# Antibody variants against the exodeoxyribonuclease 7 small subunit

The target was the exodeoxyribonuclease 7 small subunit from Chloroflexota: MATQALDNLTFEEAYAQLETIVGKLEGSNLALDESLALFEQGQALAAYCQKLLEGAELRVTQLTGDTSGFQALDE

The starting antibody Fv, numbered sequentially along each chain, was: VH: EVQLVESGGGLVQPGGSLRLSCAASGFTFSDYDMNWVRQAPGKGLEWVSWINKNGGATYYADSVKGRFTISRDNAKNSLSLQMNSLRDEDTAVYYCARLDPSRNYGDGDVWGQGTTVTVSS VL: DIQMTQSPSSVSASVGDRVTITCRASQGILSFLAWYQQKPGKAPKFLIYAASNLASGVPSRFSGSGSGTDFTLTISSLQPEDFATYYCLQDLFTPLTFGGGTKVEIK

This is the structural model for those sequences.
């Protein structure tokens, strides 16, 4: 079945691919095999996008936490 | 009639910039993803860029990434391609295209006539 | 990116000949392959979608077959108006990718 390797995709690339997959599922008259393959690919892309977002949230939390204990001198 | 009309091509020096426009008519432009496709003289078709129907996602060929920006204005039924840092290899006819053959059970692909970009000293 | 390898790069043929053009994807694309015809100075014309379905108005002498990685466009009896360049396009994966083209010329 068609499966795209995900480990090299940026969030933007993965999201673009997910958008095209969703469009094909909504607008195409697909064989059952093709619909299942696209659905599985879409689920994988969605999970990958979620993983990237969770990493970004952790980084933001670490940055905001890093500033909480000290007031920088401002001029 | 369903129609795409490109404009904005011309002669430009290496390192220069150019903005292509594409006017859409005869269909609900905001329902469709859009593409730019180019063809260098005597060469094959090369996909350049894609934008989804609401403009929230874009994608670029590696050869133009970082230099070209695709955008759309759904209120004006227009697609644009901003081309910066142009190189000799960007010389081509540029087509505005609605490419979705897998979803084309009623509407079909639509191509514009093309606009020519020549990058030359 | 998916590489689309199209062969032959050109073919010389006579009216009435059967012409076969192939397209190979670097990985499986199911049936998400289209064929286009292009004449000089014109935009590409849509011929076949989903590997095997003729677009509206396309003569029945054109046919497509294949799935997965290997695809074929066949013109069963070449006509004068069929001398053109033909391209395959995969549209399962972003970015979309075209084959290198096959020029069908008068022998």
């Amino acid at each position: 079945m068609a499966t795209q390797a995900l480990d090299n995709l940026t969030f933007e690339e993965a999201y673009a691919q997910l958008e095209t997959i969703v469009g094909k599922l909504e607008g195409s008259n697909l064989a059952l095999d093709e619909s299942l393959a696209l659905f599985e690919q879409g689920q994988a892309l969605a999970a990958y996008c979620q993983k990237l977002l969770e990493g970004a949230e952790l980084r933001v939390t670490q940055l905001t936490g890093d500033t909480s204990g000290f007031q920088a001198l401002d001029e | 009639e369903v129609q795409l009309v490109e404009s904005g091509g011309g002669l430009v020096q290496p390192g220069g910039s150019l903005r292509l426009s594409c006017a859409a008519s005869g269909f609900t432009f905001s329902d469709y993803d859009m593409n730019w496709v180019r063809q260098a003289p005597g060469k094959g078709l090369e996909w350049v860029s894609w934008i989804n129907k609401n403009g929230g996602a874009t994608y670029y060929a590696d050869s133009v990434k970082g230099r070209f920006t695709i955008s759309r204005d759904n209120a004006k039924n227009s697609l644009s391609l901003q081309m910066n840092s142009l190189r000799d290899e960007d010389t081509a006819v540029y087509y505005c295209a609605r490419l979705d053959p897998s979803r084309n059970y009623g509407d079909g692909d639509v191509w514009g006539q093309g606009t020519t970009v020549t990058v030359s000293s | 990116d998916i590489q689309m390898t199209q062969s032959p790069s050109s073919v010389s043929a006579s009216v009435g000949d059967r012409v076969t053009i192939t397209c190979r994807a670097s990985q499986g694309i199911l049936s998400f392959l289209a064929w286009y015809q292009q004449k000089p100075g014109k935009a590409p014309k849509f011929l076949i979608y989903a590997a095997s379905n003729l677009a509206s108005g396309v003569p029945s002498r054109f046919s497509g077959s294949g799935s997965g990685t290997d695809f074929t466009l066949t013109i069963s009896s070449l006509q004068p108006e069929d001398f053109a360049t033909y391209y395959c396009l995969q549209d399962l994966f972003t970015p979309l990718t075209f084959g290198g083209g096959t020029k069908v010329e008068i022998k």

All structures and outcomes below are computed predictions, unverified by experiment.

## VH W50->M

VH W50, in CDR-H2, lay against target A16 and E19. The bottom line on methionine here was poorer predicted binding, so the starting design remained the current lead. The model could not place the new side chain reliably, suggesting that a flexible chain was a poor substitute for a broad, rigid ring.

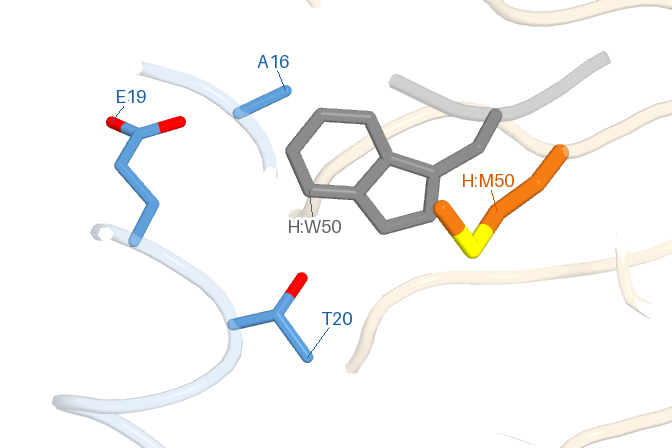
VH W50->M, with the old side chain gray, the new one orange and target A16, E19 and T20 blue. In every panel, a dashed line is a polar contact in that particular model; the text counts only contacts that most of the models share.

## VL T94->N

VL T94, in CDR-L3, touched target Q17 and made a backbone hydrogen bond to it. Incorporating asparagine was predicted to boost affinity, and this candidate became the current lead. VL N94 kept the backbone bond and added a hydrogen bond to target T20. Reaching T20 probably helped, although packing also shifted elsewhere.

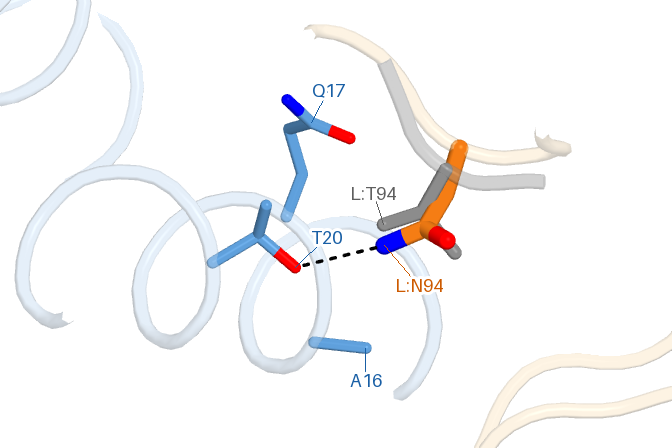
VL T94->N beside target A16, Q17 and T20.

## VL D91->G

In CDR-L3, VL D91 held target K24 through a salt bridge and a backbone hydrogen bond. Computationally, the glycine candidate bound less well than the current lead and was dropped. The backbone bond survived, but the salt bridge disappeared, as did the bond from VL N94 to target T20. These losses apparently outweighed new VH packing.

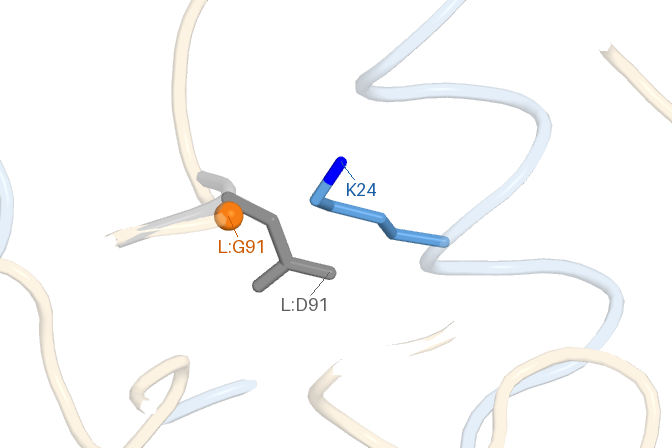
VL D91->G beside target K24.

## VL L92->Y/VL F93->W

In the same loop, VL L92 touched target K24 and made a backbone hydrogen bond to Q17, while VL F93 rested on target Q41. The mutated pair was annotated as a probably better binder in the model and joined the current lead.

VL Y92 only grazed target K24, L38 and Q41, whereas VL W93 spread across target L6, Q17, Q41 and L45. VH W50 gained contact with target T20 as VL N94 lost its bond there. The larger indole plausibly buried more surface, but neither mutation was tested alone.

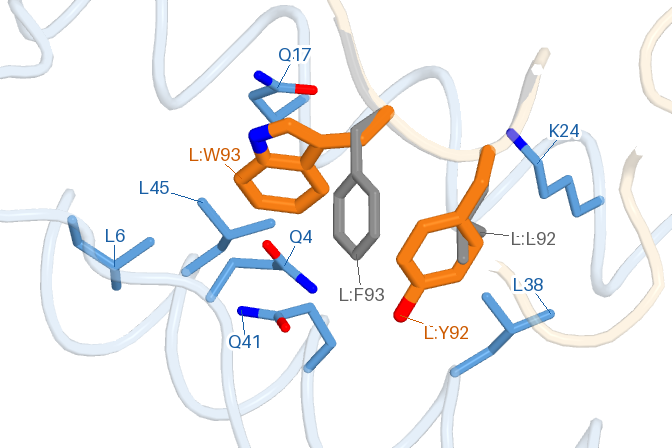
VL L92->Y/VL F93->W among target L6, Q17, K24, L38, Q41 and L45.

## VH Y59->Q/VL G28->T

VH Y59, in CDR-H2, covered target E13, A16 and Q17; VL G28, in CDR-L1, had no lasting contact. Checked in silico, the pair looked like a downgrade and was set aside. VH Q59 reached only target A16, which VH A57 no longer touched, and VL T28 stayed unengaged. Lost aromatic packing was a plausible cause, though the mutations were not separated.

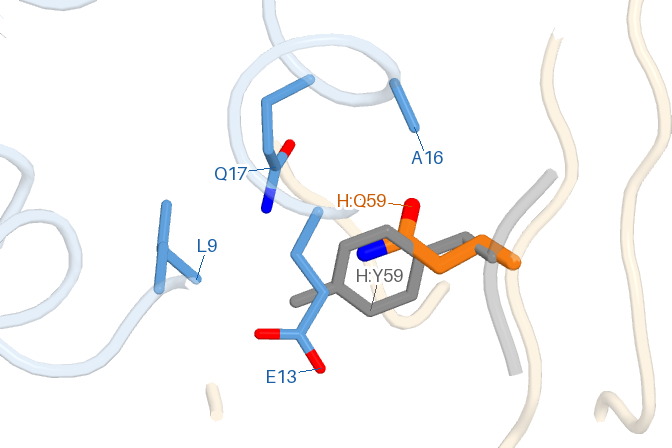
VH Y59->Q beside target L9, E13, A16 and Q17.

## VH N52->Y

VH N52, in CDR-H2, hydrogen-bonded to target E19. The verdict on tyrosine was poorer predicted binding, and asparagine stayed. The ring leaned on E19 without that bond, suggesting that the carboxylate preferred a compact, well-placed donor.

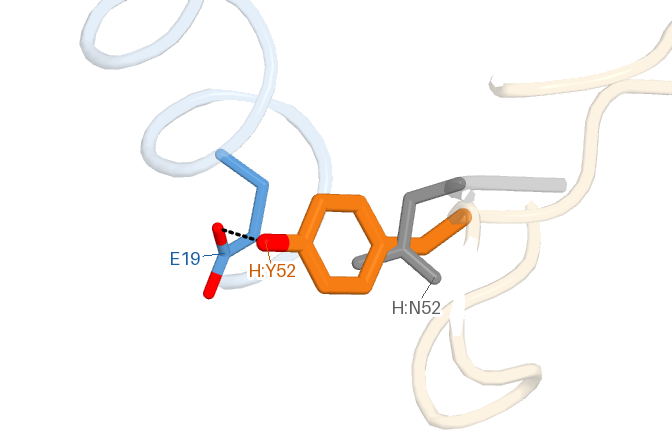
VH N52->Y beside target E19.

## VL F32->W

VL F32, in CDR-L1, sat against target K24, L30 and L38. Introducing tryptophan was predicted to leave affinity about the same, so phenylalanine was kept. The indole met the same residues, while VH Y59 lost contact with target A16. The smaller ring apparently covered this largely nonpolar patch adequately.

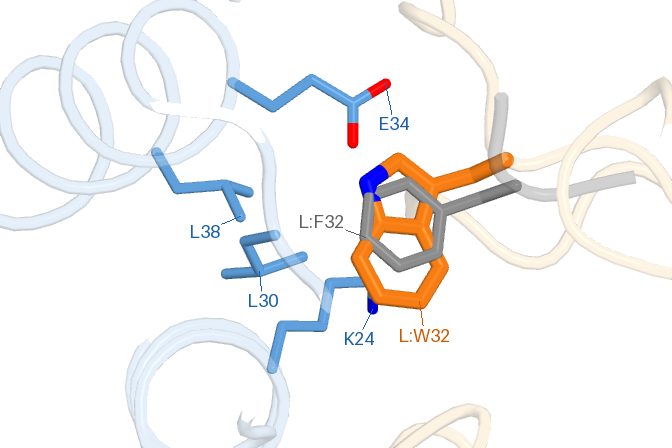
VL F32->W beside target K24, L30, E34 and L38.

## VL N94->L

In the current lead, VL N94 retained only its backbone hydrogen bond to target Q17. The leucine candidate was computed to bind more favorably and took over as the current lead. VL L94 preserved that bond and nestled against target A16, Q17 and T20, although VH Y59 lost contact with Q17. A nonpolar side chain probably suited the methyl groups of A16 and T20 better than an amide no longer bonded to the target.

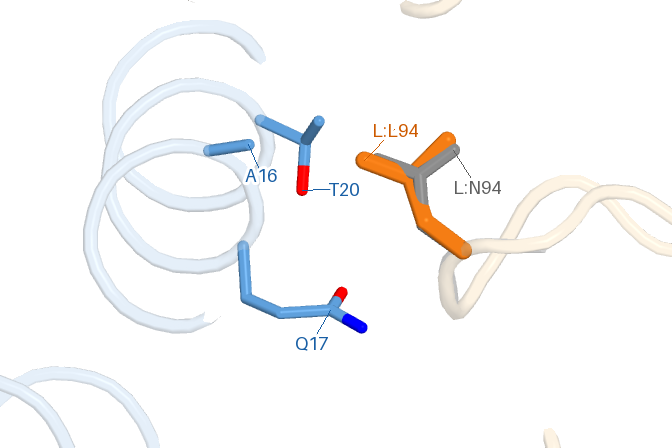
VL N94->L beside target A16, Q17 and T20.

## VH S102->N

VH S102, in CDR-H3, lay against target G27. Asparagine was marked as a probably neutral change in the model and was not adopted. It merely brushed the target loop at S28, apparently trading one modest contact for another.

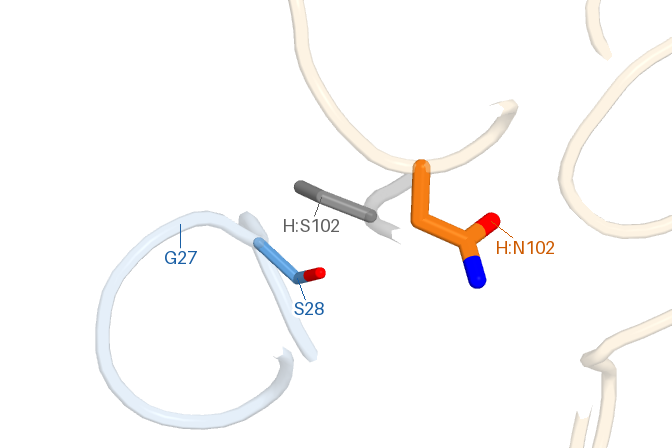
VH S102->N beside target G27 and S28.

## VL W93->G/VL L94->I

VL W93 spanned target L6, Q17, Q41 and L45, and VL L94 covered target A16, Q17 and T20. An in silico check showed a large downgrade for the pair, which was rejected. VL I94 reproduced leucine's contacts, but VL G93 scarcely reached target Q17. Removing the indole was the likelier cause, and a new hydrogen bond from VL Y92 to target Q41 did not compensate.

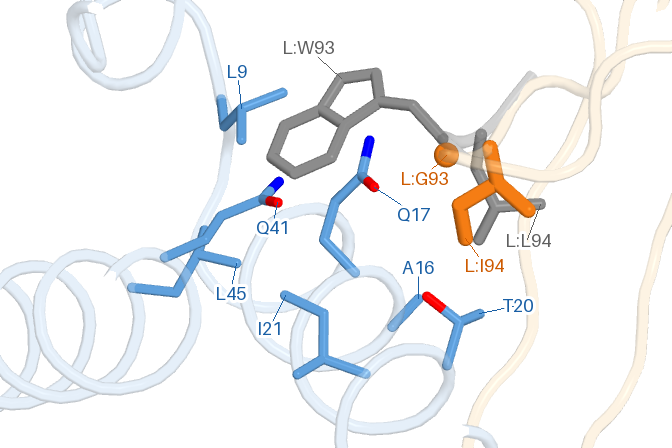
VL W93->G/VL L94->I among target A16, Q17, T20, Q41 and L45.

## VL S31->R

VL S31, in CDR-L1, hydrogen-bonded to target E34 through both backbone and side chain. On balance, arginine left predicted binding essentially unaffected, and serine stayed. VL R31 formed salt bridges with target D33 and E34. Their benefit may have been offset by the lost serine bonds and the cost of ordering and desolvating a long, charged side chain.

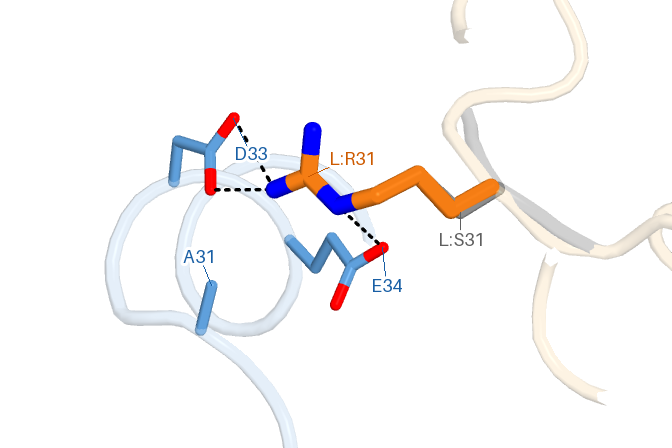
VL S31->R beside target A31, D33 and E34.

## VH Y59->R/VH R103->N

VH Y59 now rested on target E13 and A16, while VH R103, in CDR-H3, skimmed target S28. Incorporating both mutations was predicted to reduce affinity, so neither was kept. VH R59 formed a salt bridge with target E13 but left A16, and VH N103 grazed target N29. VL Y92 also lost a backbone hydrogen bond to target K24. The new charge pair seemingly could not repay these losses.

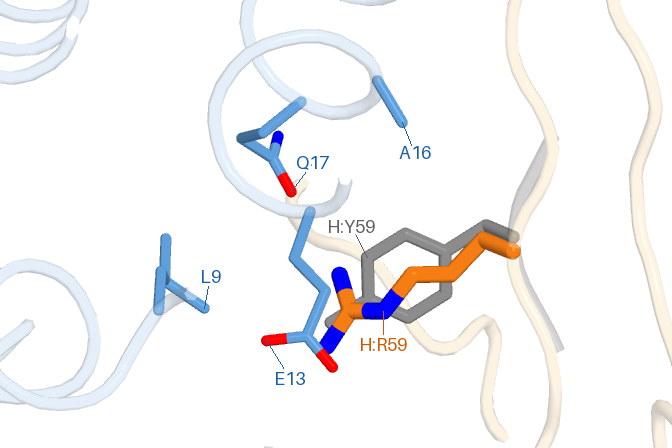
VH Y59->R beside target L9, E13, A16 and Q17.

## VH W50->F/VL W93->T

VH W50 touched target A16 and T20, and VL W93 bridged target L6, Q17, Q41 and L45. In the calculations, this candidate bound less favorably than the current lead and was discarded. VH F50 kept both contacts, whereas VL T93 offered only a hydrogen bond to target Q17. VL Y92 gained a bond to target Q41, but VL packing against target A37 and L38 diminished. This pointed toward VL position 93 without clearing the VH mutation.

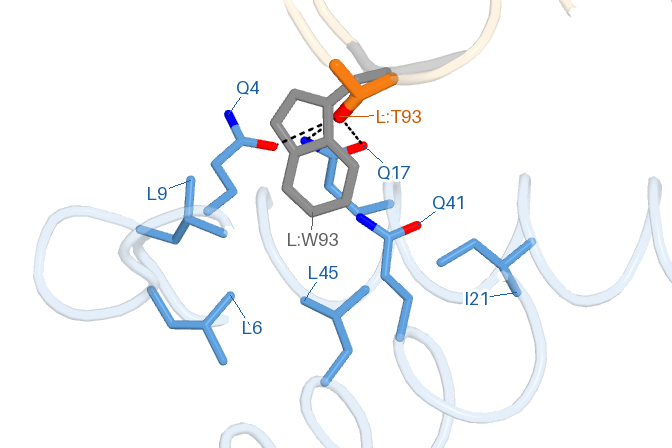
VL W93->T among target L6, Q17, Q41 and L45.

## VH A57->Y/VL L94->G

VH A57, in CDR-H2, fitted against target Y15 and A16, and VL L94 against target A16, Q17 and T20. The model flagged this candidate as probably a far worse binder, leaving the current lead unchanged. VH Y57 touched target E12 and Y15, while VL G94 kept only the backbone bond to target Q17. VH Y59 lost target A16, and VL Y92 its backbone bond to target K24. Uncovering A16 probably hurt, and either mutation could have contributed.

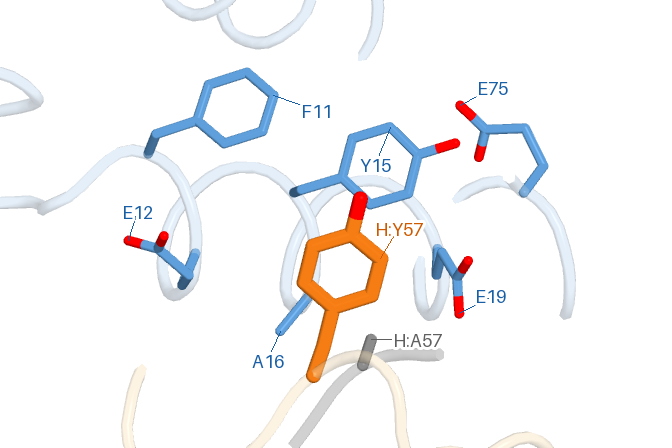
VH A57->Y near target E12, Y15, A16 and E19.

## VH T58->V

VH T58, in CDR-H2, made only glancing contact with target E12 and A16. Tested in silico, valine looked like a wash and was not retained. Similar in shape, it made the same faint contacts, suggesting that the threonine hydroxyl contributed little.

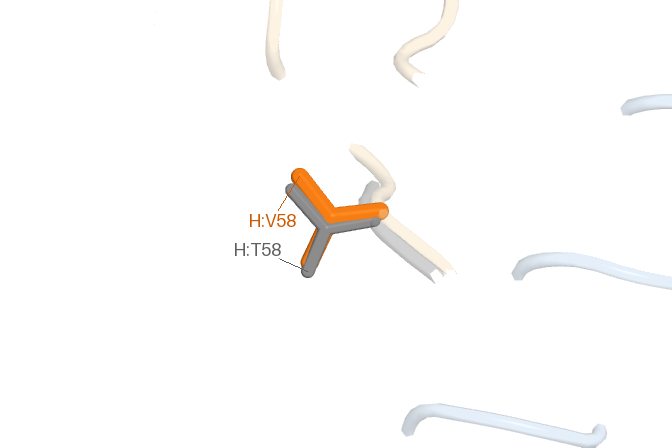
VH T58->V, with no target residue close enough to draw.

## VL W93->F/VL L94->P

VL W93 lay across target L6, Q17, Q41 and L45, next to VL L94 on target A16, Q17 and T20. The net result of replacing both was poorer predicted binding, and the current lead stood. VL F93 picked up target Q4 and I21 but lost L6 and L45. VL P94 kept the backbone bond but lost target A16. Either loss of nonpolar contact could explain the decline.

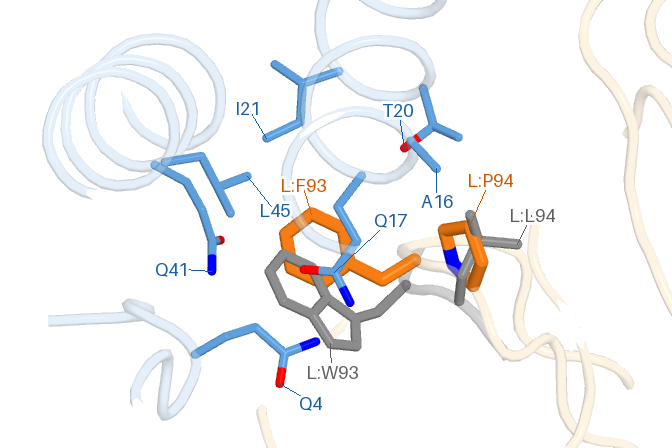
VL W93->F/VL L94->P among target Q4, A16, Q17, T20, I21, Q41 and L45.

## VH T58->D

VH T58 sat at the fringe of target E12 and A16. Substituting aspartate was not predicted to alter affinity appreciably, so threonine remained. VH D58 just brushed target A16, and was probably too peripheral for its charge to matter.

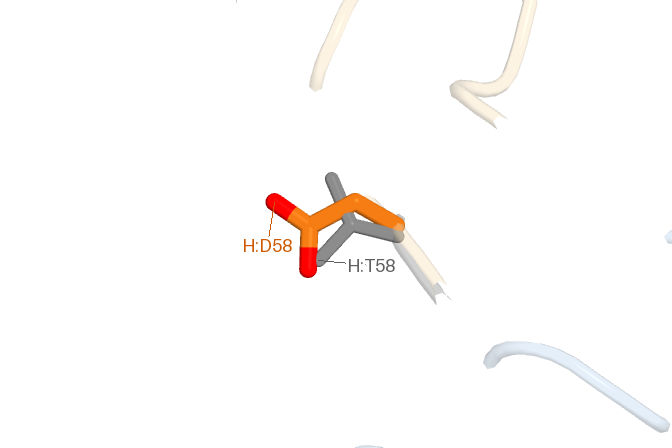
VH T58->D, with no target residue near enough to show.

## The resulting design and what the target favored

The best design overall carried VL L92->Y/VL F93->W/VL T94->L: VH: EVQLVESGGGLVQPGGSLRLSCAASGFTFSDYDMNWVRQAPGKGLEWVSWINKNGGATYYADSVKGRFTISRDNAKNSLSLQMNSLRDEDTAVYYCARLDPSRNYGDGDVWGQGTTVTVSS VL: DIQMTQSPSSVSASVGDRVTITCRASQGILSFLAWYQQKPGKAPKFLIYAASNLASGVPSRFSGSGSGTDFTLTISSLQPEDFATYYCLQDYWLPLTFGGGTKVEIK

Its predicted binding was far better than that of the start, with moderate confidence in the modelled interface.

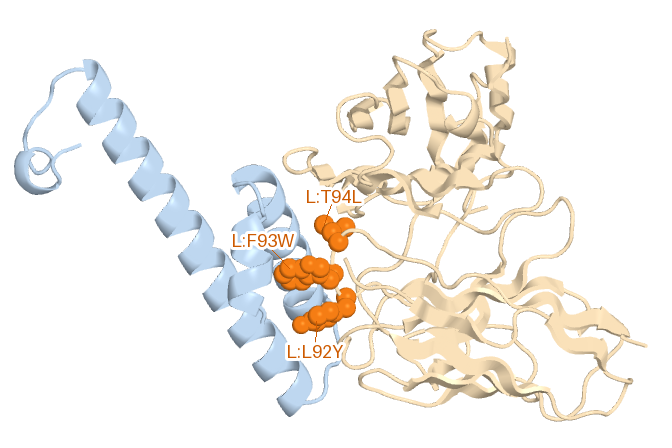
The final complex, with the target pale blue, the binder pale orange and side chains that differ from the start as orange spheres.

The predictions favored broad packing from CDR-L3 onto the target helices: tryptophan at VL 93 across target L6, Q17, Q41 and L45, and a nonpolar side chain such as leucine at VL 94 over target A16, Q17 and T20. Aromatic VH W50 and Y59 and small VH A57 surrounded target A16, while phenylalanine sufficed at VL 32. The evidence for VL 92, VL 93, VH 57 and VH 59 came only from paired mutations.

Among polar positions, the model preferred a compact donor at VH 52 for target E19, and aspartate over glycine at VL 91 beside target K24, although only the backbone bond of that pair appeared in the final complex. Mutations at VH 58, VH 102 and VL 31 made little difference. The predictions argued against shrinking VL 93 or 94, replacing the VH 50 ring with a flexible chain, or giving up packing on target A16 for a new salt bridge.